# A nanobody against a Nocardia PH domain protein, mutation by mutation

The target is a bacterial Pleckstrin homology domain-containing protein from Nocardia.

Target sequence: MVEIEVTGTTVTVQVVGGHRLLSLRERLTFDLRDIAAVGPASVDLRPPWVRAPGTFFPGVIAAGTFRGKGRKEFWDTRFDGSAVQIELTGGEFTRLVVDVDEPDSTLRALRRAAAA

Starting nanobody, numbered sequentially along the chain: QVQLVETGGGLVQPGGSLRLSCTASGFTVSDYDMRWVRQAPGKGLEWLSGIEGGSGDIAYADSVKGRFTISRDNAKNTLYLQMNSLQPDDTAVYFCAAREVDETEYGWFFFFHQYWGQGTQVTVSS

Modelled complex:
């Protein structure tokens, strides 16, 4: 699970608890202006690529960086219906798929922030 | 042709008030996510307040909550920012901005056209 914080034009994604070890990542950042779309992530969504450092058991957990054919995605989900997707046009990752505490509230907060 | 024009900036003493206006042409303000953003000297952009298209939901940054009020007049296609209790650190160029945001039936938000005004200078000084 992650916590998402917006400061100015920077979005900080903080990995929470033991998922810092499973994903091998404590935090990442991106620019609000790089958001192309945000939406829910189905529990059926799967990383289609060979993963880099992290943890992946299909249908159980996907945590870490996943790469393929010039794409780089960060995943931190237990496939429990609490994940959001963030599609990006720049920066380190092309997409984030992450569990959050309140998905609907998070999507609305990102809409508000990305409109800035 | 889309255009946003800010007016109402100027020099004001600490504790004073100003009302900024942003008149839109080429689109309807109630259909877009409208917002006020400022840039203080030597600093980055700071989002201040916004009104969501469709829903009309309003939000404020903590730094201005209680002092600033955003509103719109759909008949005049104009967005407003009432600024009260102004202090020297409110000195900035103030921008009106619009972003087209589409929401799908599955809860996705897609971000498209973004427009900015030229900005209006607000200076708070004795």
């Amino acid at each position: 699970m992650v916590e998402i914080e917006v400061t100015g034009t920077t979005v900080t994604v903080q990995v929470v608890g033991g998922h810092r070890l499973l994903s091998l990542r404590e935090r990442l950042t991106f620019d609000l202006r790089d958001i192309a779309a945000v939406g829910p992530a189905s529990v059926d969504l799967r990383p289609p690529w060979v993963r880099a450092p992290g943890t992946f058991f299909p249908g159980v957990i996907a945590a870490g960086t996943f790469r393929g054919k010039g794409r780089k995605e960060f995943w931190d989900t237990r496939f429990d219906g609490s994940a959001v997707q963030i599609e990006l046009t720049g920066g380190e990752f092309t997409r984030l798929v992450v569990d959050v505490d309140e998905p609907d509230s998070t999507l609305r907060a990102l809409r508000r922030a990305a409109a800035a | 042709q889309v255009q946003l024009v800010e007016t109402g900036g100027g020099l004001v003493q600490p504790g004073g008030s100003l009302r900024l206006s942003c008149t839109a042409s080429g689109f309807t303000v109630s259909d877009y996510d409208m917002r006020w953003v400022r840039q203080a000297p030597g600093k980055g952009l700071e989002w201040l307040s916004g009104i969501e298209g469709g829903s009309g939901d309003i939000a404020y940054a903590d730094s201005v909550k209680g002092r600033f009020t955003i509103s719109r007049d759909n008949a005049k296609n104009t967005l407003y920012l009432q600024m009260n209790s102004l202090q020297p650190d409110d000195t900035a160029v103030y921008f009106c901005a619009a972003r087209e945001v589409d929401e799908t039936e599955y809860g996705w938000f897609f971000f498209f056209h973004q427009y900015w005004g030229q900005g209006t200078q607000v200076t708070v000084s004795s």

Every structure and outcome here comes from computational prediction, and none has been confirmed by experiment.

## CDR3 and the target's strands

The first step pairs F110Y with F112R in the binder's CDR3, and is thought to leave the nanobody better able to bind. Tyr110 rests on target Ala37 as the phenylalanine did, while binder position 112 makes no lasting contact with either side chain. The contacts don't explain the gain, but both mutations enter the running best.

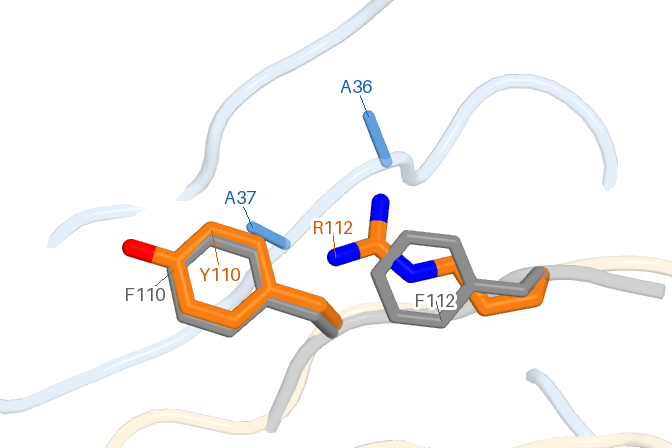
F110Y and F112R near target Ala36 and Ala37, with old side chains in gray, new ones in orange and target residues in blue. These views use one predicted model apiece and draw its polar contacts as dashes; a bond that most other predictions lack is treated as absent in the text.

Y106V with F111V makes for a far worse binder in the prediction. Binder Tyr106 only grazes target Pro40, but Phe111 nestles among target Ile35, Ala36, Ala37, Val38, Arg111 and Ala114, and forms a backbone hydrogen bond with Ala36. The variant has no reliable placement on the target, probably because valine is too small to span strand and helix as the ring does.

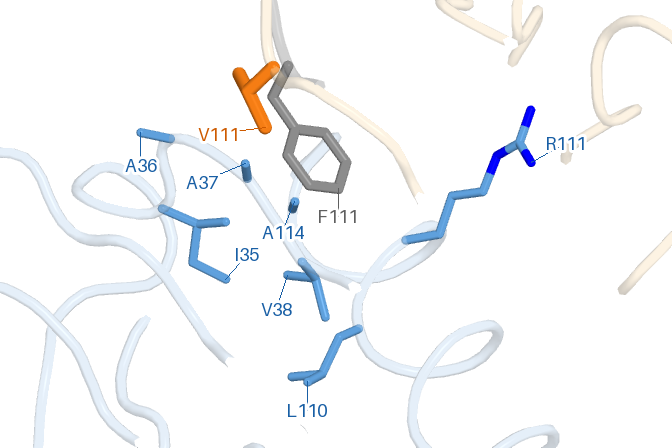
F111V among target Ile35, Ala36, Ala37, Val38, Arg111 and Ala114.

Next to the running best, the variant with W108M and F109W is predicted to bind better. Binder Met108 covers much the same strand surface as the tryptophan, giving up target Pro40 and adding Glu87. Trp109 keeps the backbone hydrogen bond to target Val38 and the packing against Val38 and Arg111, and also reaches Leu107 and Arg108 on the helix. The larger ring may fill this space better, though either mutation could be responsible. Both are carried forward.

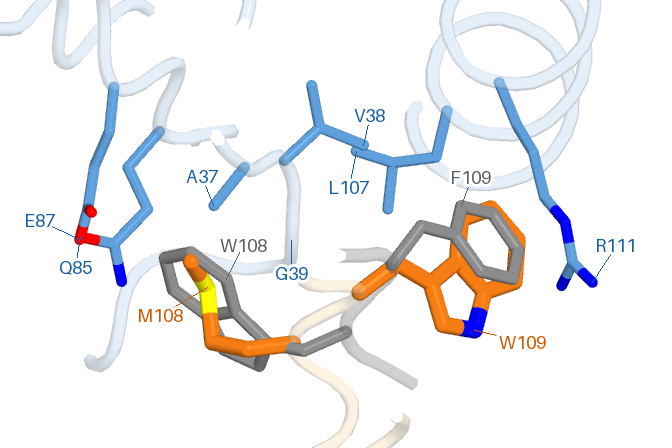
W108M and F109W beside target Val38, Gln85, Glu87, Leu107 and Arg111.

## The rim and the aromatic core

E52R in CDR2 and R99K in CDR3 are expected to leave the nanobody far less able to bind. Binder Glu52 forms salt bridges with target Arg108 and Arg111, whereas Arg99 just brushes target Ala114. The variant cannot be placed with confidence. A likely cause is that Arg52 brings a positive charge up against two others.

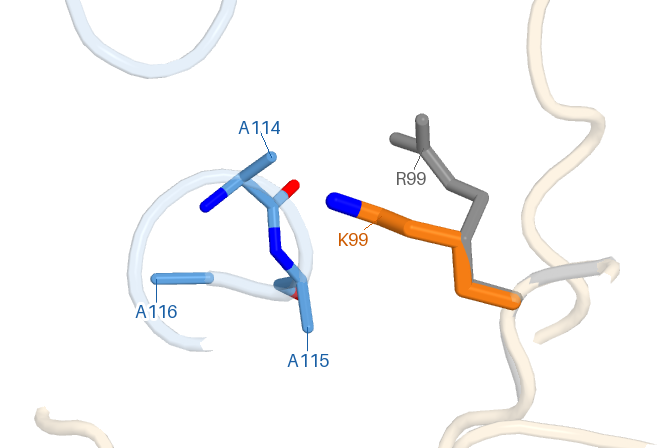
R99K near target Ala114, Ala115 and Ala116, with the variant laid onto the earlier design's pose.

S55W with F111I makes for a much weaker predicted binder. Ser55 in CDR2 hardly reaches target Arg108, so Phe111 has far more to lose. No convincing complex emerges. Isoleucine is hydrophobic but branched, and may be a poor substitute for a flat ring, although the added bulk at 55 could also interfere.

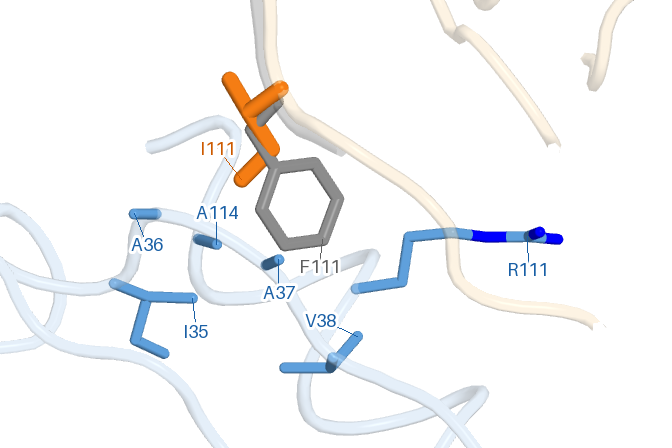
F111I among target Ile35, Ala36, Ala37, Val38, Arg111 and Ala114.

Compared with the running best, the W109Q and Y110W variant is modelled as binding far worse. Binder Gln109 retains the backbone hydrogen bond to target Val38 but loses all of the tryptophan's packing. Trp110 spreads from target Ala37 onto Ala36 and Glu87, while binder Glu52 and Asp57 lose their salt bridges to target Arg108. Backbone pairing at 109 seems to need a large nonpolar side chain to support it.

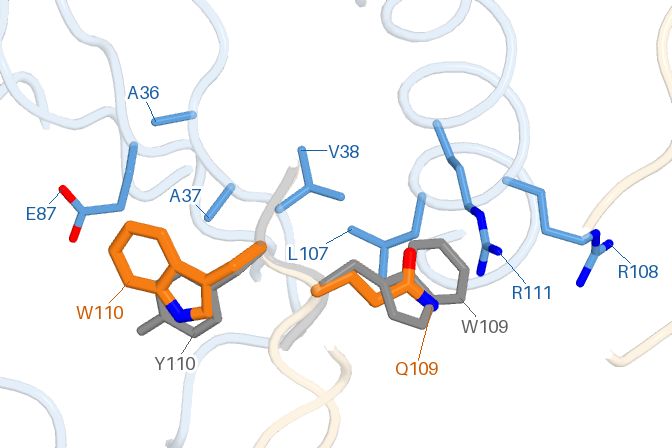
W109Q and Y110W beside target Ala37, Val38, Glu87, Leu107 and Arg111.

E105D and M108W are thought to reduce the nanobody's ability to bind. Binder position 105 has no stable contact before or after, and the restored Trp108 meets the same target residues as methionine: Ala37, Val38, Gly39, Gln85 and Glu87. The contacts leave the drop unexplained, though a flexible methionine may settle more easily on these strands.

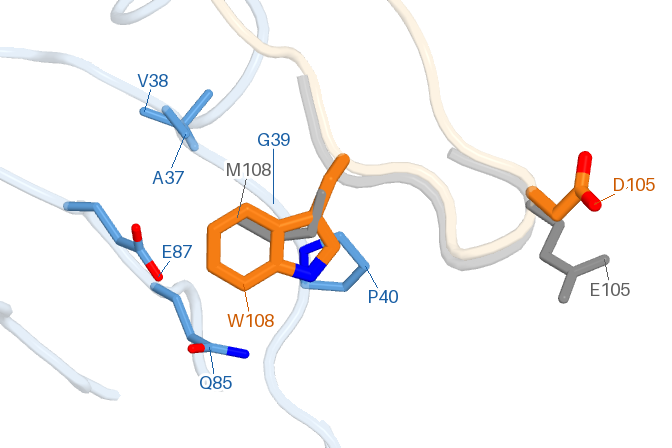
M108W and E105D, shown with target Ala37, Val38, Gly39, Pro40, Gln85 and Glu87.

Combining Y110W with F111V gives what is computed to be a far worse binder. The running best has Tyr110 on target Ala37 and Phe111 between the target's strand and helix, while the variant finds no dependable binding position. A bigger ring next door apparently cannot make up for the one removed at 111.

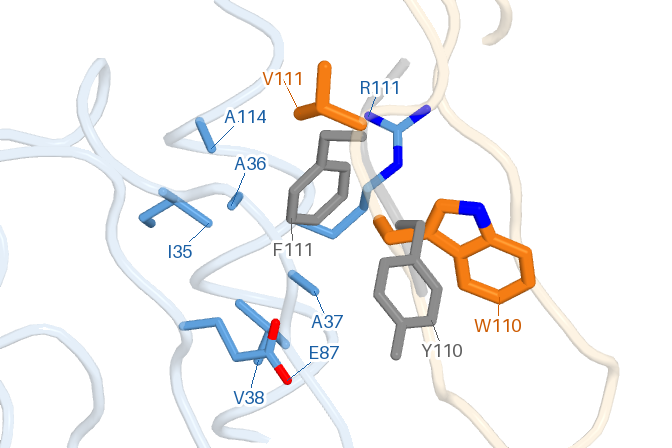
F111V and Y110W near target Ile35, Ala37, Val38, Glu87 and Ala114.

Next to the running best, the S55D and Y110D variant is predicted to bind much worse. Binder Ser55 lies at the fringe by target Arg108, and Tyr110 covers the methyl group of target Ala37. The variant's placement is uncertain. Putting a charge on that nonpolar spot, near the target's acidic Glu87, is plausibly the costlier change.

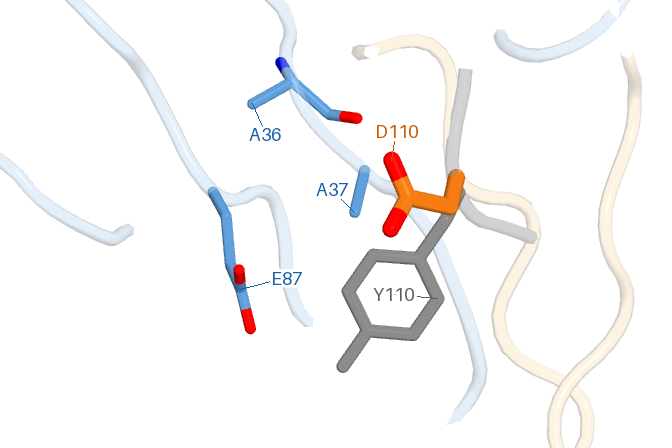
Y110D beside target Ala36, Ala37 and Glu87.

## Around the target's C-terminal helix

R35M in CDR1 and G53W in CDR2 are expected to leave the nanobody less able to bind. Met35 still leans on target Ala115 but cannot make arginine's hydrogen bond to its backbone. Trp53, for all its size, skims target Arg111 just as glycine did, and binder Val101 loses its contact there. New hydrogen bonds from binder Tyr110 to target Glu87 and from binder Gln114 to target Ala115 do not appear to compensate.

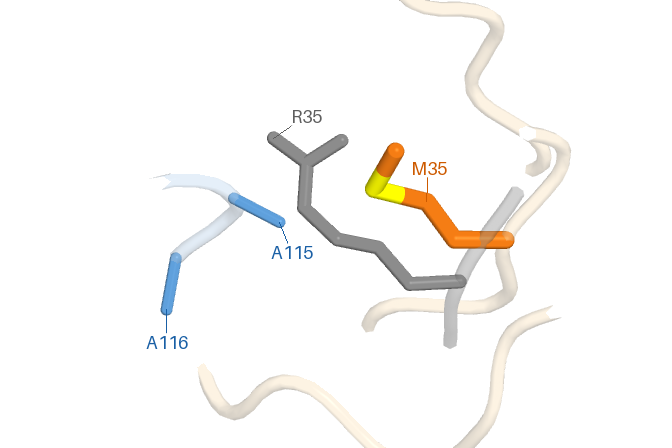
R35M beside target Ala115 and Ala116.

V101E with W109Q makes for a far worse binder in the model. Both original CDR3 side chains press against target Arg111, and Trp109 also covers target Val38 and Leu107. With polar replacements, no trustworthy pose remains. Glutamate might look like a natural partner for arginine, but arginine also offers a hydrocarbon stem, and losing the packing around it may matter more.

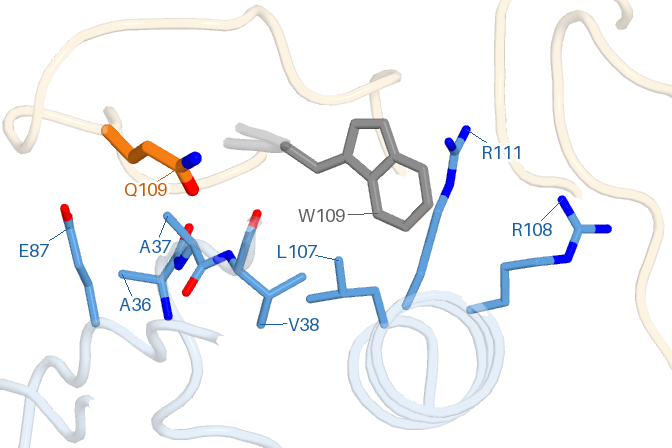
W109Q near target Val38, Leu107, Arg108 and Arg111, overlaid on the earlier design's pose.

The E52Q and G107H variant is predicted to bind about as well as the running best, which stays in place. Binder Gln52 still lies against target Arg111 but gives up both salt bridges. In CDR3, His107 settles onto target Pro40, which glycine scarcely reached, and Arg99 gains contact with target Ala115. Either the salt bridges are dispensable or the new packing offsets their loss.

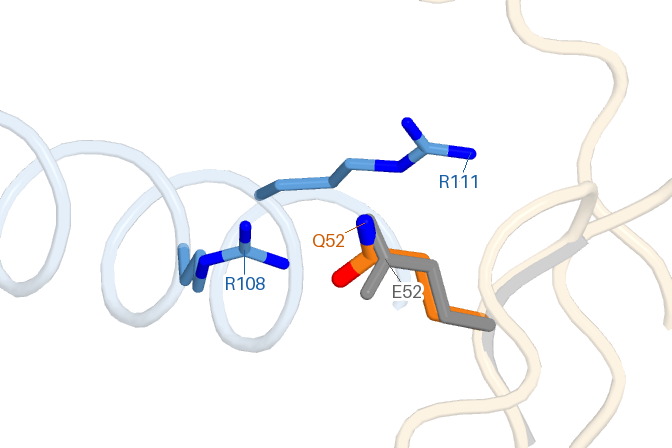
E52Q beside target Arg108 and Arg111.

G53S and D57H, both in CDR2, are thought to improve the nanobody's ability to bind. Where Gly53 only brushed target Arg111, Ser53 hydrogen bonds to it through both backbone and side chain. His57 trades a salt bridge with target Arg108 for packing against it. The small hydroxyl group is an appealing explanation, though its effect cannot be separated from the histidine's. Both join the running best.

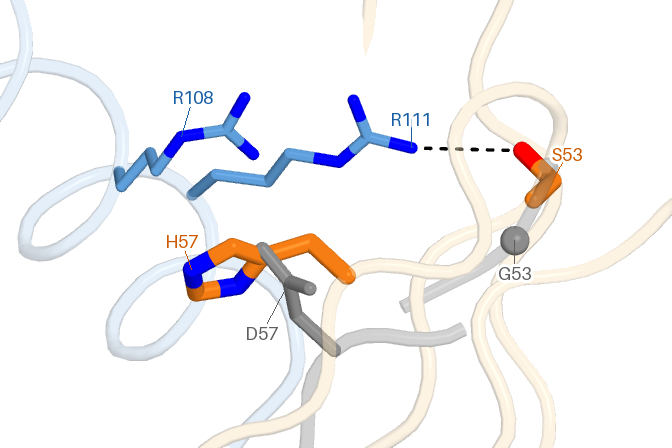
G53S and D57H beside target Arg108 and Arg111.

D102E with R112F, which restores the binder's starting phenylalanine, makes for a better predicted binder. Neither CDR3 position holds a steady contact before or after, so any effect is presumably indirect. Elsewhere, binder Asp33 gains target Ala115, binder Arg35 swaps packing on Ala115 for a hydrogen bond to the target's Ala114 backbone, and framework Trp47 moves from target Arg112 to Ala116. Binder Glu52 loses its bridge to target Arg108. Both mutations are kept.

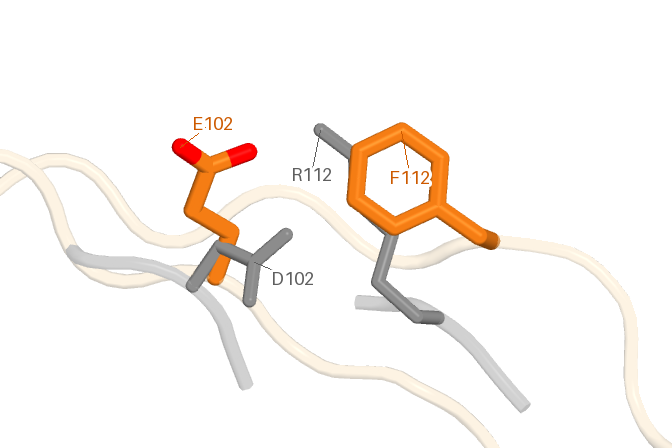
D102E and R112F, with no target residue close enough to be drawn.

Set against the running best, the E52D and V101D variant is computed to bind far worse. Binder Glu52 now bridges to target Arg112 and lies against Arg111 and Ala115, while Val101 also rests on that Arg111. The variant has no well-defined pose. Asp52 keeps the charge but shortens the reach, and Asp101 removes a nonpolar contact, so either could be at fault.

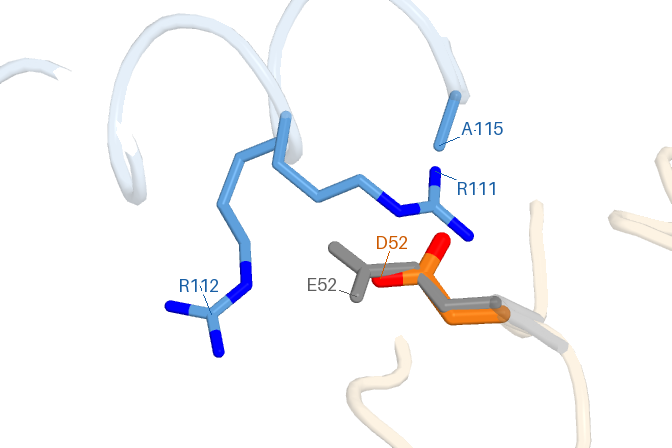
E52D near target Arg111, Arg112 and Ala115, overlaid on the earlier design's pose.

## Between strand and helix

R99D and F111Y are expected to leave the nanobody much less able to bind. Binder Arg99 makes only glancing contact with target Arg33, Ile35 and Ala114, while Phe111 is closely surrounded. The variant cannot be positioned reliably. Tyrosine's hydroxyl may find neither room nor a partner in that largely nonpolar site, though the charge reversal at 99 may contribute.

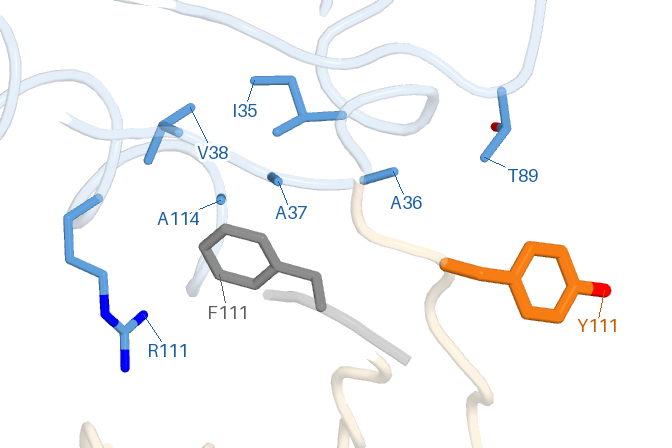
F111Y among target Ile35, Ala36, Val38, Arg111 and Ala114, overlaid on the earlier design's pose.

M108W with W109Y yields a far worse binder in the prediction. Binder Trp108 adds target Ala37 and Glu87 to methionine's contacts, and Tyr109 keeps the tryptophan's partners and backbone hydrogen bond. Along the helix, binder Glu52 switches from target Arg112 to Arg108, and binder Arg35 loses its bond to target Ala114. These contacts don't readily explain so large a drop, but the smaller, more polar ring at 109 may fit less snugly.

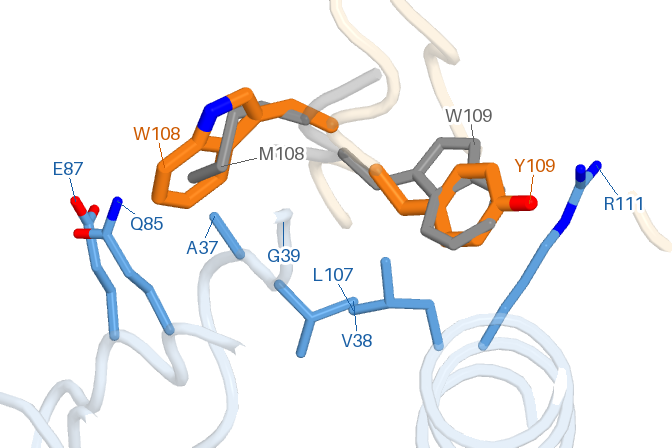
M108W and W109Y beside target Val38, Gly39, Gln85, Glu87, Leu107 and Arg111.

Next to the running best, the M108L and F111Q variant is modelled as binding far worse. Binder Leu108 merely skims the strand where methionine sat, and Gln111 keeps only a faint touch on target Ala36 and Ala37, without the backbone hydrogen bond. The nanobody shifts, and its Asp33, Glu52 and Val101 lose packing on the target's helix. That fits an anchoring role for Phe111, although leucine may share the blame.

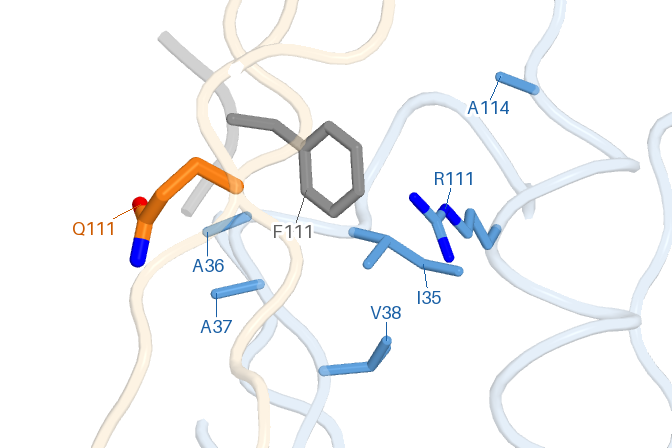
F111Q shown with target Ile35, Ala36, Ala37, Val38, Arg111 and Ala114.

## The whole interface

The best design of the series carries G53S, D57H, D102E, W108M, F109W and F110Y. It is predicted to bind far better than the start, with a confidently modelled interface.

Its sequence: QVQLVETGGGLVQPGGSLRLSCTASGFTVSDYDMRWVRQAPGKGLEWLSGIESGSGHIAYADSVKGRFTISRDNAKNTLYLQMNSLQPDDTAVYFCAAREVEETEYGMWYFFHQYWGQGTQVTVSS

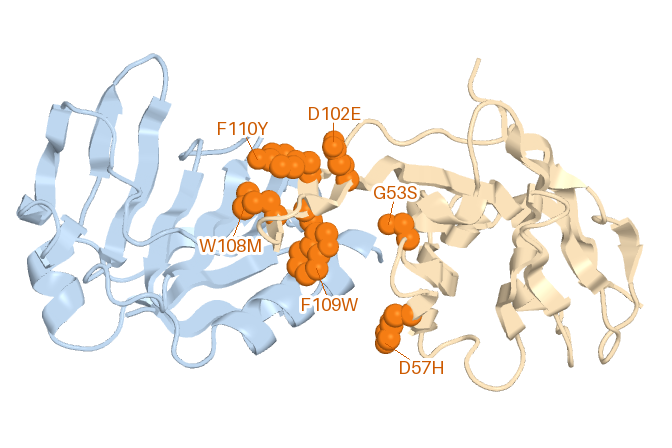
The whole final complex, with the target in pale blue, the binder in pale orange and side chains that differ from the start as orange spheres.

The predictions favor a CDR3 that pairs its backbone with target Ala36 and Val38 and sets large hydrophobic rings between strand and helix. Because mutations come in pairs, each preference is an inference. The clearest is for binder Phe111, since every variant with valine, isoleucine, tyrosine or glutamine there fares far worse. Beside it, the favored residues are tryptophan at 109, flexible methionine at 108 and tyrosine at 110.

Along the target's arginine-rich helix, the predictions favor a mix of polar bonds and packing. Binder Asp33 forms a salt bridge with target Arg111, small Ser53 hydrogen bonds to it and nonpolar Val101 rests against it. Binder Glu52 and His57 engage target Arg112, while binder Arg35 bonds to the backbone at the helix's end. Glutamine appears tolerable at 52, at least alongside His107.

On the binder, the predictions argue against glutamine or tyrosine at 109, aspartate at 110, acids at 101, and arginine or aspartate at 52. Above all, they favor keeping the plain aromatic ring at 111.